The target is an FMN-binding domain-containing protein from Gammaproteobacteria.

Target sequence: MYLVRDDSGELNKIILPIRGYGLWSTLYGFMALESDGNTVAGLGFYEHAETPGLGGEVDNPSWKAIWPGKQVFREDQVAIQVLKGAVPAGSTEKQWQVDGLSGATLTTKGVDNLVRYWMGDQGFKPLLENLRRGEA

Starting binder sequence: RRLLEIILNAKDSPEETLYKMILAKNGGKSNVITIKELKEIRQEVADDIAKYDLSEEDLRKMKRNYNQLSVFLELLGSDDPDKVPIIEYIPN

A model of the two together, with the target as the first chain:
């Protein structure tokens, strides 16, 4: 994990390397969190071979722009999920829900799986907990 | 040539390779880097791609690291070339 501090030494962002299998390829990317270790600051993938116009829409700026402000954890558990379709307008859980990629169900599931894995107990959750305690 | 060797000879994760490129920019002495310097690292990777006759595998590695720098810069969220993020890498 990368800790990004401002020139006063205060934590600004946490940048987390993530990876997982989509439909056709391994997606390699980063998730950025705000200094609270819970609020998503952004998401981006730098390598994959998903189908252009379908799963390749992980690179679409409009889809990437839905990630900032989403919450990863709820009551100390991974709660963020990428839905199969759009987040319903009436949802009371929008802060933990991300629109899926239209027509790209398996790539969408792959992204959901990799995000939940890397934010969980097998990934960065223990390090994020230590960072919040000031022990990282 | 230094970045070329870091990327092509890396046995590290792509994330550790990125951190090594940052350190190499500052002679291995500082984890403090400007946005301008990060962009210069990325441009040097692009220049090496254009300069050397790389195999398909080596070209893929170089392009991966270029794209990785691009995503990292995007997530930093600043276009101020003089902004100085303090970047600390913590391995898993």
């Amino acid at each position: 994990m990368y800790l990004v501090r401002d020139d006063s030494g205060e934590l600004n962002k946490i940048i987390l390397p993530i990876r997982g299998y989509g439909l056709w390829s391994t997606l390699y990317g980063f998730m950025a969190l705000e200094s609270d270790g819970n609020t998503v600051a952004g998401l981006g993938f730098y390598e994959h071979a998903e189908t252009p116009g379908l799963g390749g829409e992980v690179d679409n700026p409009s889809w990437k722009a839905i990630w900032p402000g989403k919450q990863v954890f709820r009551e100390d558990q991974v709660a963020i999920q990428v839905l199969k379709g759009a987040v319903p307008a009436g949802s009371t859980e929008k802060q933990w829900q991300v629109d899926g990629l239209s027509g790209a169900t398996l790539t969408t599931k792959g992204v959901d799986n990799l995000v939940r894995y890397w934010m969980g107990d097998q990934g960065f959750k223990p390090l994020l907990e230590n960072l919040r305690r000031g022990e990282a | 040539r230094r970045l070329l060797e870091i990327i092509l000879n890396a046995k590290d994760s792509p994330e550790e390779t990125l951190y090594k490129m940052i350190l190499a920019k500052n002679g291995g002495k500082s984890n403090v880097i400007t946005i301008k310097e990060l962009k210069e690292i990325r441009q040097e990777v692009a220049d090496d791609i254009a300069k050397y006759d790389l195999s398909e595998e080596d070209l893929r590695k170089m392009k991966r690291n270029y794209n990785q720098l691009s995503v990292f810069l995007e997530l930093l969220g600043s276009d101020d070339p003089d902004k100085v993020p303090i970047i600390e890498y913590i391995p898993n």

All structures and binding changes described here are computational predictions, and none has been confirmed by measurement.

What are the binder substitutions F72Y and E88K likely to do to binding?

Prediction: Likely diminish it. In the binder's fourth helix, Y72 touches target Y2, I15 and F30 just as phenylalanine does, but brings a hydroxyl into a largely nonpolar patch. On the binder's second strand, K88 keeps the backbone hydrogen bond to target L3 but stops packing against it. Either change could be responsible, and the starting design remains the baseline.

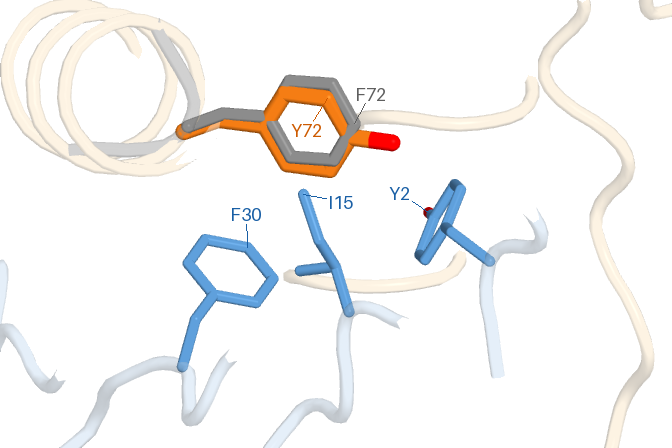
F72Y beside target Y2, I15 and F30, with the old side chain in gray, the new one in orange and target residues in blue. The close-ups each come from a single predicted structure, whose polar contacts are dashed; the description keeps to bonds found in a majority of the models.

If E16V and Q68N were made, would binding suffer?

Prediction: No, it would hold steady. Position 16, in the binder's second helix, only grazes target Y2 with either side chain. In the fourth helix, the shorter N68 still reaches target F30 and Y46. The swaps seem to preserve what matters, and neither is kept.

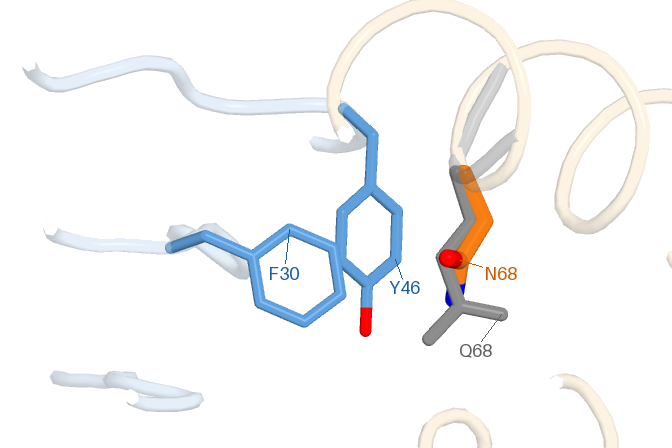
Q68N with target F30 and Y46.

Do L18I, L75F and I86G improve complementarity at the interface?

Prediction: No, binding is about unchanged. Position 18, in the second helix, trades target Y2 for F30. In the fourth helix, F75 retains leucine's contacts with target F30, A32, G42 and L43 and adds I15, which binder L76 loses. On the strand, G86 gives up packing on target R5 but keeps their backbone hydrogen bond. Gains and losses may cancel, and the baseline stands.

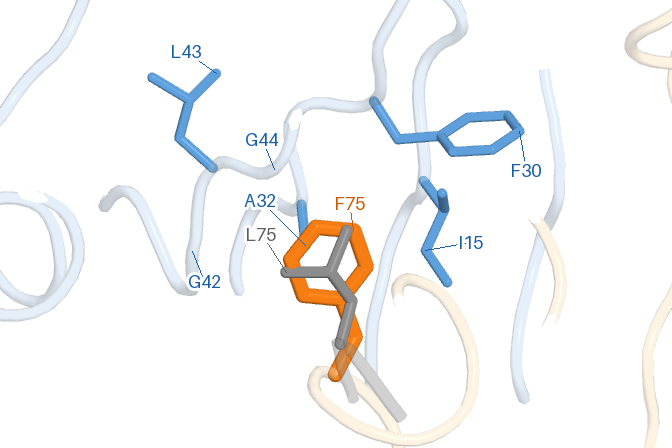
L75F among target I15, F30, A32, G42, L43 and G44.

Would Q68M, L75F and Y89V tighten or loosen the grip on the target?

Prediction: Neither, likely. M68 lies against target F30 and Y46 as glutamine does, F75 again adds target I15, and V89 on the strand still meets target Y2. Binder E15 and Y19, however, stop packing on Y2. Phenylalanine appears tolerable at 75, without evident benefit, and the mutant is set aside.

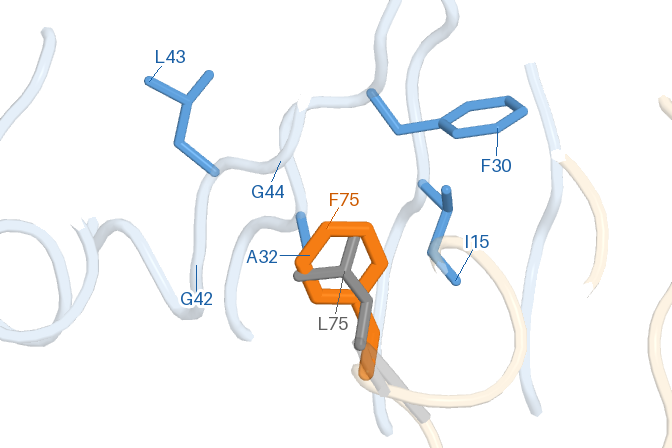
L75F with target I15, F30, A32, G42, L43 and G44.

With N67T and E88I, does the binder become less sticky toward the target?

Prediction: No, about equally sticky. T67, in the fourth helix, preserves the contact with target Y46. I88 loses both the backbone hydrogen bond and the packing with target L3. New contacts from binder P14 and L18 to the target's aromatic residues may compensate. The baseline is unchanged.

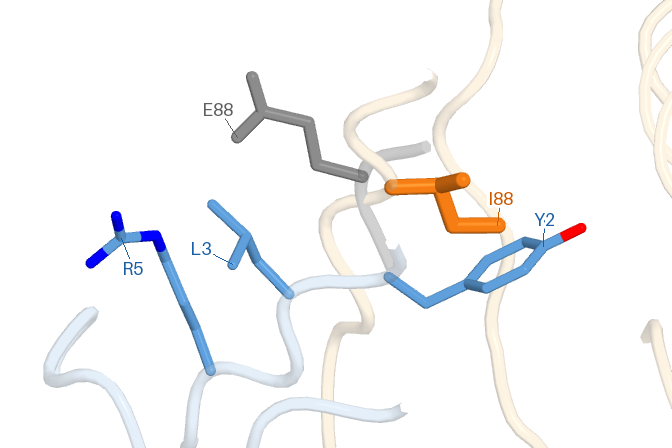
E88I near target Y2, L3 and R5.

What are R64I, F72D and L76K likely to do to binding?

Prediction: Likely diminish it greatly. All three lie in the fourth helix. I64 cannot form arginine's salt bridge with target E47 and also loses target Y46. D72 abandons target Y2, I15 and F30, while K76 lets go of target V4 and I15. Charged groups are costly to bury against nonpolar surfaces, which probably contributes, though the damage cannot be divided among the three. The mutant is discarded.

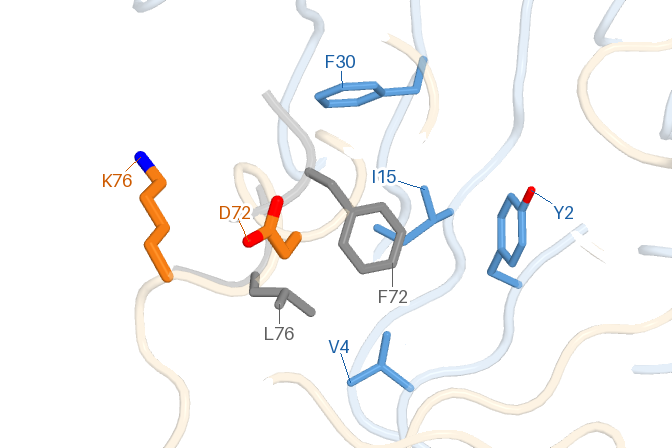
F72D and L76K with target Y2, V4, I15 and F30.

If E15R, I87V and E88R were made, would binding suffer?

Prediction: No, it would stay about level. In the second helix, R15 still touches target P17 but loses glutamate's salt bridge with target R19 and its contacts with target Y2. On the strand, V87 still packs on Y2, and R88 keeps only the backbone bond to target L3. Binder P14 and L18 again pick up aromatic contacts, perhaps offsetting the losses. Nothing is carried forward.

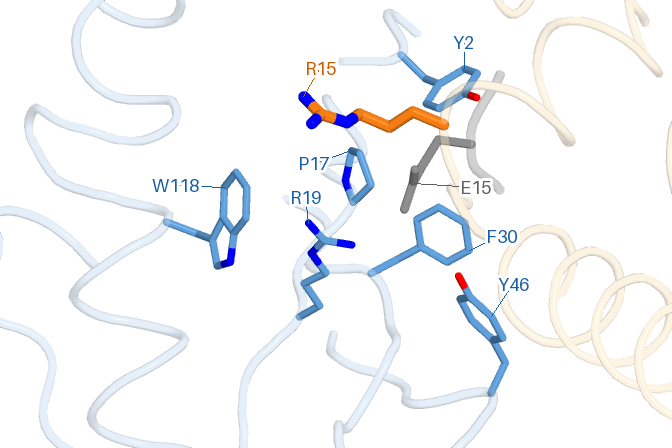
E15R with target Y2, P17, R19, F30, Y46 and W118.

Do Y19Q, P85I and E88T improve complementarity at the interface?

Prediction: Yes, binding improves. Q19, in the second helix, retains little of tyrosine's contact with target Y2. On the strand, however, I85 packs against target V4, which proline only brushes, and neighboring binder V84 reaches target D7. T88 keeps the backbone bond to target L3. Isoleucine and threonine both favor extended strands, so a better seated strand is a plausible explanation. All three substitutions enter the baseline.

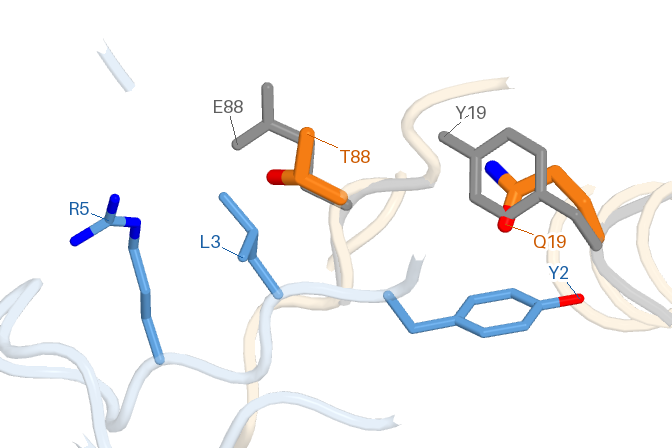
E88T and Y19Q with target Y2, L3 and R5.

Would P14E, E16D and R64K tighten or loosen the grip?

Prediction: Neither, likely. Positions 14 and 16 in the second helix are peripheral: E14 loses proline's faint contact with the target, and D16 grazes target Y2 as before. K64 packs on target Y46 and E47 and adds Y28, but the salt bridge with E47 disappears. That may be an even trade, and the baseline stays.

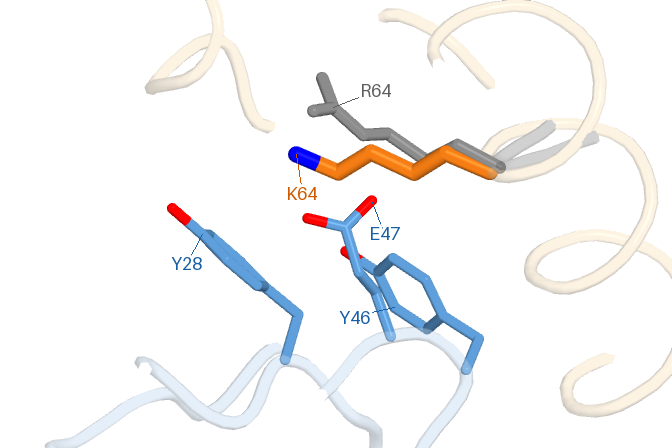
R64K beside target Y28, Y46 and E47.

With E15Y, V71Y and I86F, does the binder become less sticky?

Prediction: Yes, much less sticky. Y15 exchanges the salt bridge with target R19 for packing on target W118 and F124. In the fourth helix, valine 71 sits against target F30, G44 and Y46, whereas tyrosine leaves Y46 and hydrogen bonds to the backbone of target L43 and G44. F86 reaches target D6 and D7, while binder V84 loses D7 and L75 loses L43. The new contacts do not explain the decline, although the large rings may disturb a close fit. None is kept.

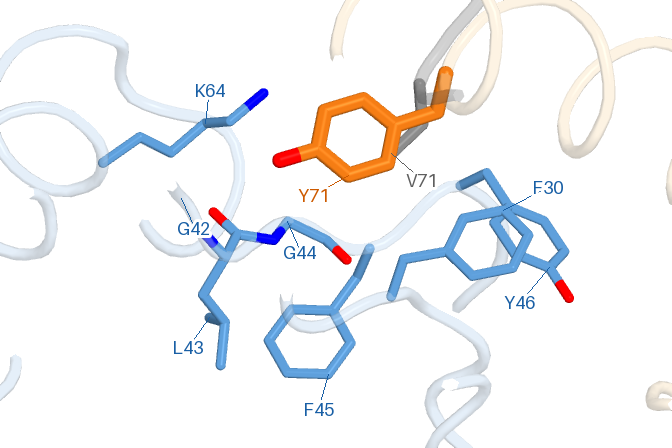
V71Y with target F30, G42, L43, G44, F45, Y46 and K64.

What are N65L, Q68M and N92Q likely to do to binding?

Prediction: Likely enhance it. Position 65, in the fourth helix, has no lasting target contact either way, though leucine favors helices more than asparagine does. M68 offers a flexible, nonpolar chain to the same target rings, F30 and Y46. At the binder's tail, N92 only skims target W118 and L127, while the longer Q92 hydrogen bonds to the backbone of target Q122. Q68M also appears in an earlier neutral mutant, so it cannot simply take the credit. All three join the baseline.

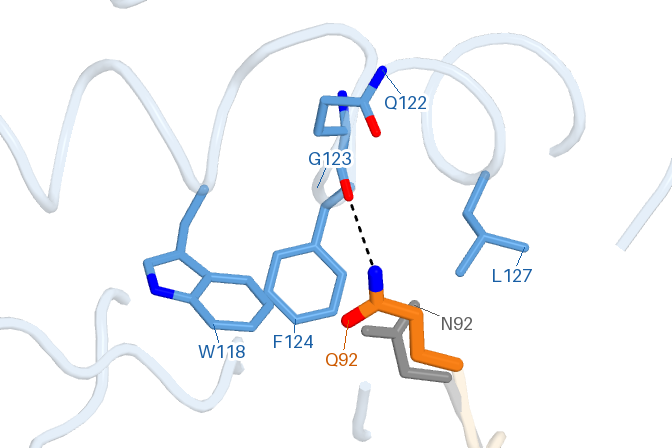
N92Q near target W118, Q122, G123, F124 and L127.

If L18I and M68I were made, would binding suffer?

Prediction: Yes, it would suffer. I18 still packs on target Y2, and I68 on target F30 and Y46, but binder F72 loses F30 while L75 gains target I15. The contacts explain little. Isoleucine branches close to the backbone and may fit these helical sites less comfortably. The baseline keeps L18 and M68.

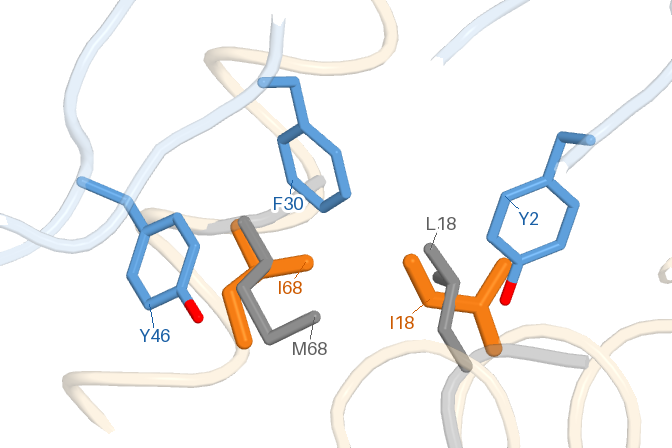
M68I and L18I with target Y2, F30 and Y46.

Do E15R and M68S improve complementarity at the interface?

Prediction: No, binding worsens. R15 replaces the salt bridge to target R19 with a positive charge close to that arginine. S68 still touches target F30 and Y46, but offers them little nonpolar surface. Repulsion is a reasonable suspect, yet E15R is tolerated in an earlier mutant, so the serine or the combination may matter. Both are dropped.

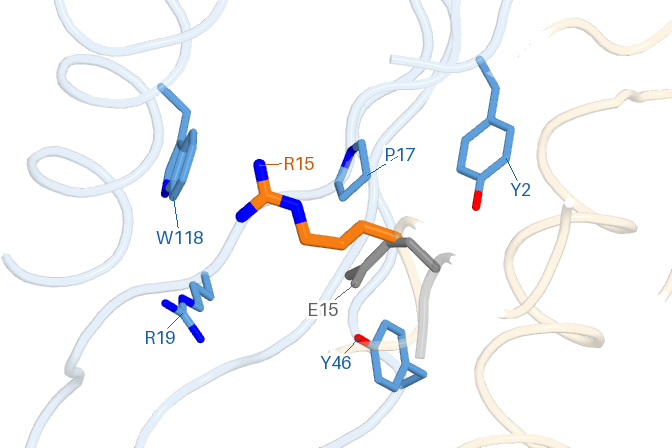
E15R with target Y2, P17, R19, Y46 and W118.

Would Q19F and I85F tighten or loosen the grip?

Prediction: Tighten it. Like glutamine, F19 makes only glancing contact with target Y2. F85 packs on target V4 as isoleucine does, and binder L76 loses target I15. No new contact accounts for the gain, though the ring at 85 may cover V4 more fully, or F19 may support the binder's own fold. Both pass into the baseline.

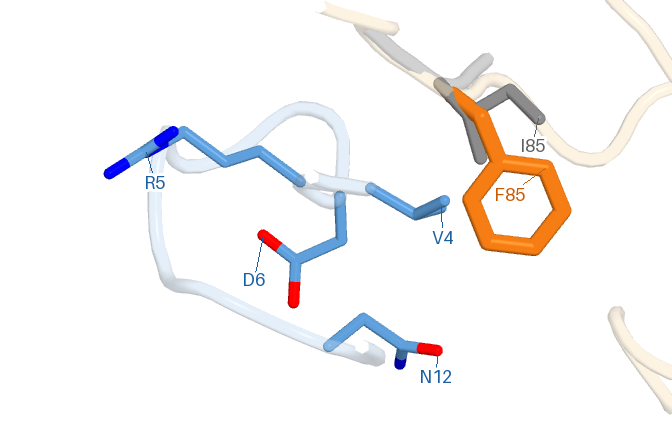
I85F with target V4, R5, D6 and N12.

With L18P, F19L and I90M, does the binder become less sticky?

Prediction: Yes, less sticky. P18 nearly loses leucine's contact with target Y2, although L19 now packs there. On the strand, M90 preserves the backbone bond to target M1 and the packing on target M1 and L3. Proline lacks the amide hydrogen used in helical hydrogen bonding, making it the likeliest cause, though it is not tested alone. The baseline holds.

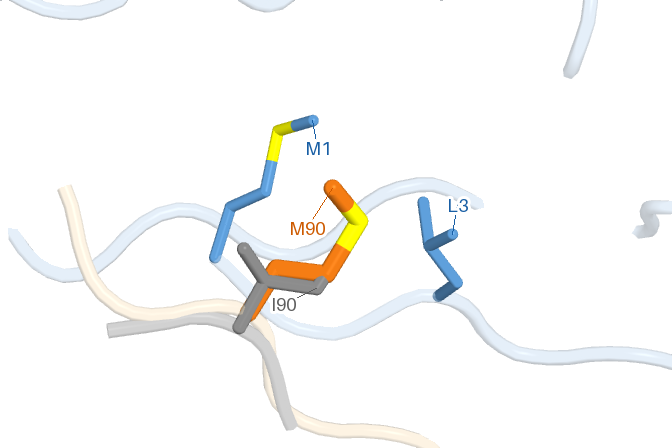
I90M beside target M1 and L3.

What are M68Y, L75Y and I90M likely to do to binding?

Prediction: Likely diminish it sharply. Y68 keeps target F30 and Y46 and adds packing and a hydrogen bond with target Y2. Y75 leaves target I15 and F30, and hydrogen bonds to the backbone of target L43 and G44. M90 has the same partners as isoleucine. Since phenylalanine is tolerated at 75, the hydroxyl may pull the ring from its nonpolar seat, or two tyrosines may crowd the helix face. The mutant is not adopted.

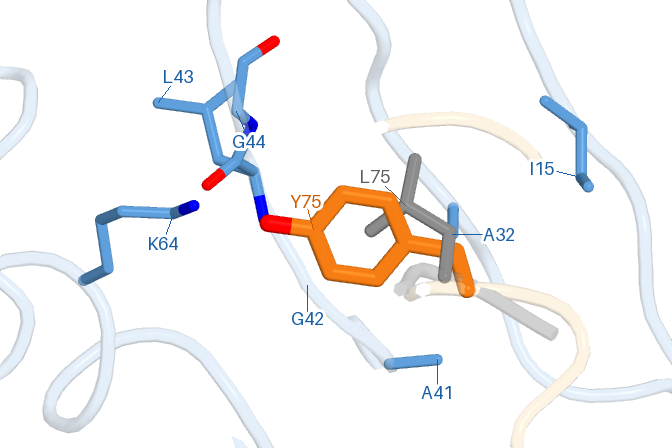
L75Y among target I15, A32, A41, G42, L43, G44 and K64.

The best design is therefore the baseline established by Q19F and I85F. Relative to the start, it carries Y19F, N65L, Q68M, P85F, E88T and N92Q, and is predicted to bind far better, with a confidently modelled interface.

Final binder sequence: RRLLEIILNAKDSPEETLFKMILAKNGGKSNVITIKELKEIRQEVADDIAKYDLSEEDLRKMKRLYNMLSVFLELLGSDDPDKVFIITYIPQ

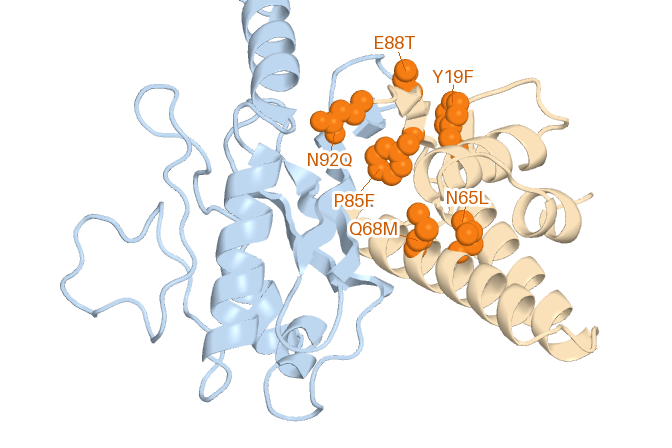
The final complex, with the target in pale blue, the binder in pale orange and side chains that differ from the start as orange spheres.

For this target, the predictions favor a nonpolar helix face beside a paired strand. Binder M68, V71, F72, L75 and L76 cover the target surface formed by Y2, V4, I15, F30, A32, G42 to G44 and Y46. The preferred side chains are flexible at 68, small at 71, aromatic without a hydroxyl at 72, and leucine-like at 75 and 76. Binder L18 adds packing on target Y2.

Along the strand, binder positions 86, 88 and 90 bond backbone to backbone with target R5, L3 and M1. Strand-friendly residues appear to suit this stretch, with a large hydrophobic side chain at 85 against target V4, and I87 and Y89 against target Y2.

Around the edge, the favored design pairs binder E15 with target R19, binder R64 with target E47, and binder E74 with target K64, while binder N67 and Q92 hydrogen bond to the target's backbone. The pairings at 15 and 64 can each be lost without a net predicted cost, and the one at 74 is untested.

With the caution that every mutant combines substitutions, the predictions argue against charges at 72 and 76, tyrosine on the central helix face, isoleucine or serine at 68, and proline at 18. They also suggest that extra hydrogen bonds are a poor exchange for close nonpolar packing.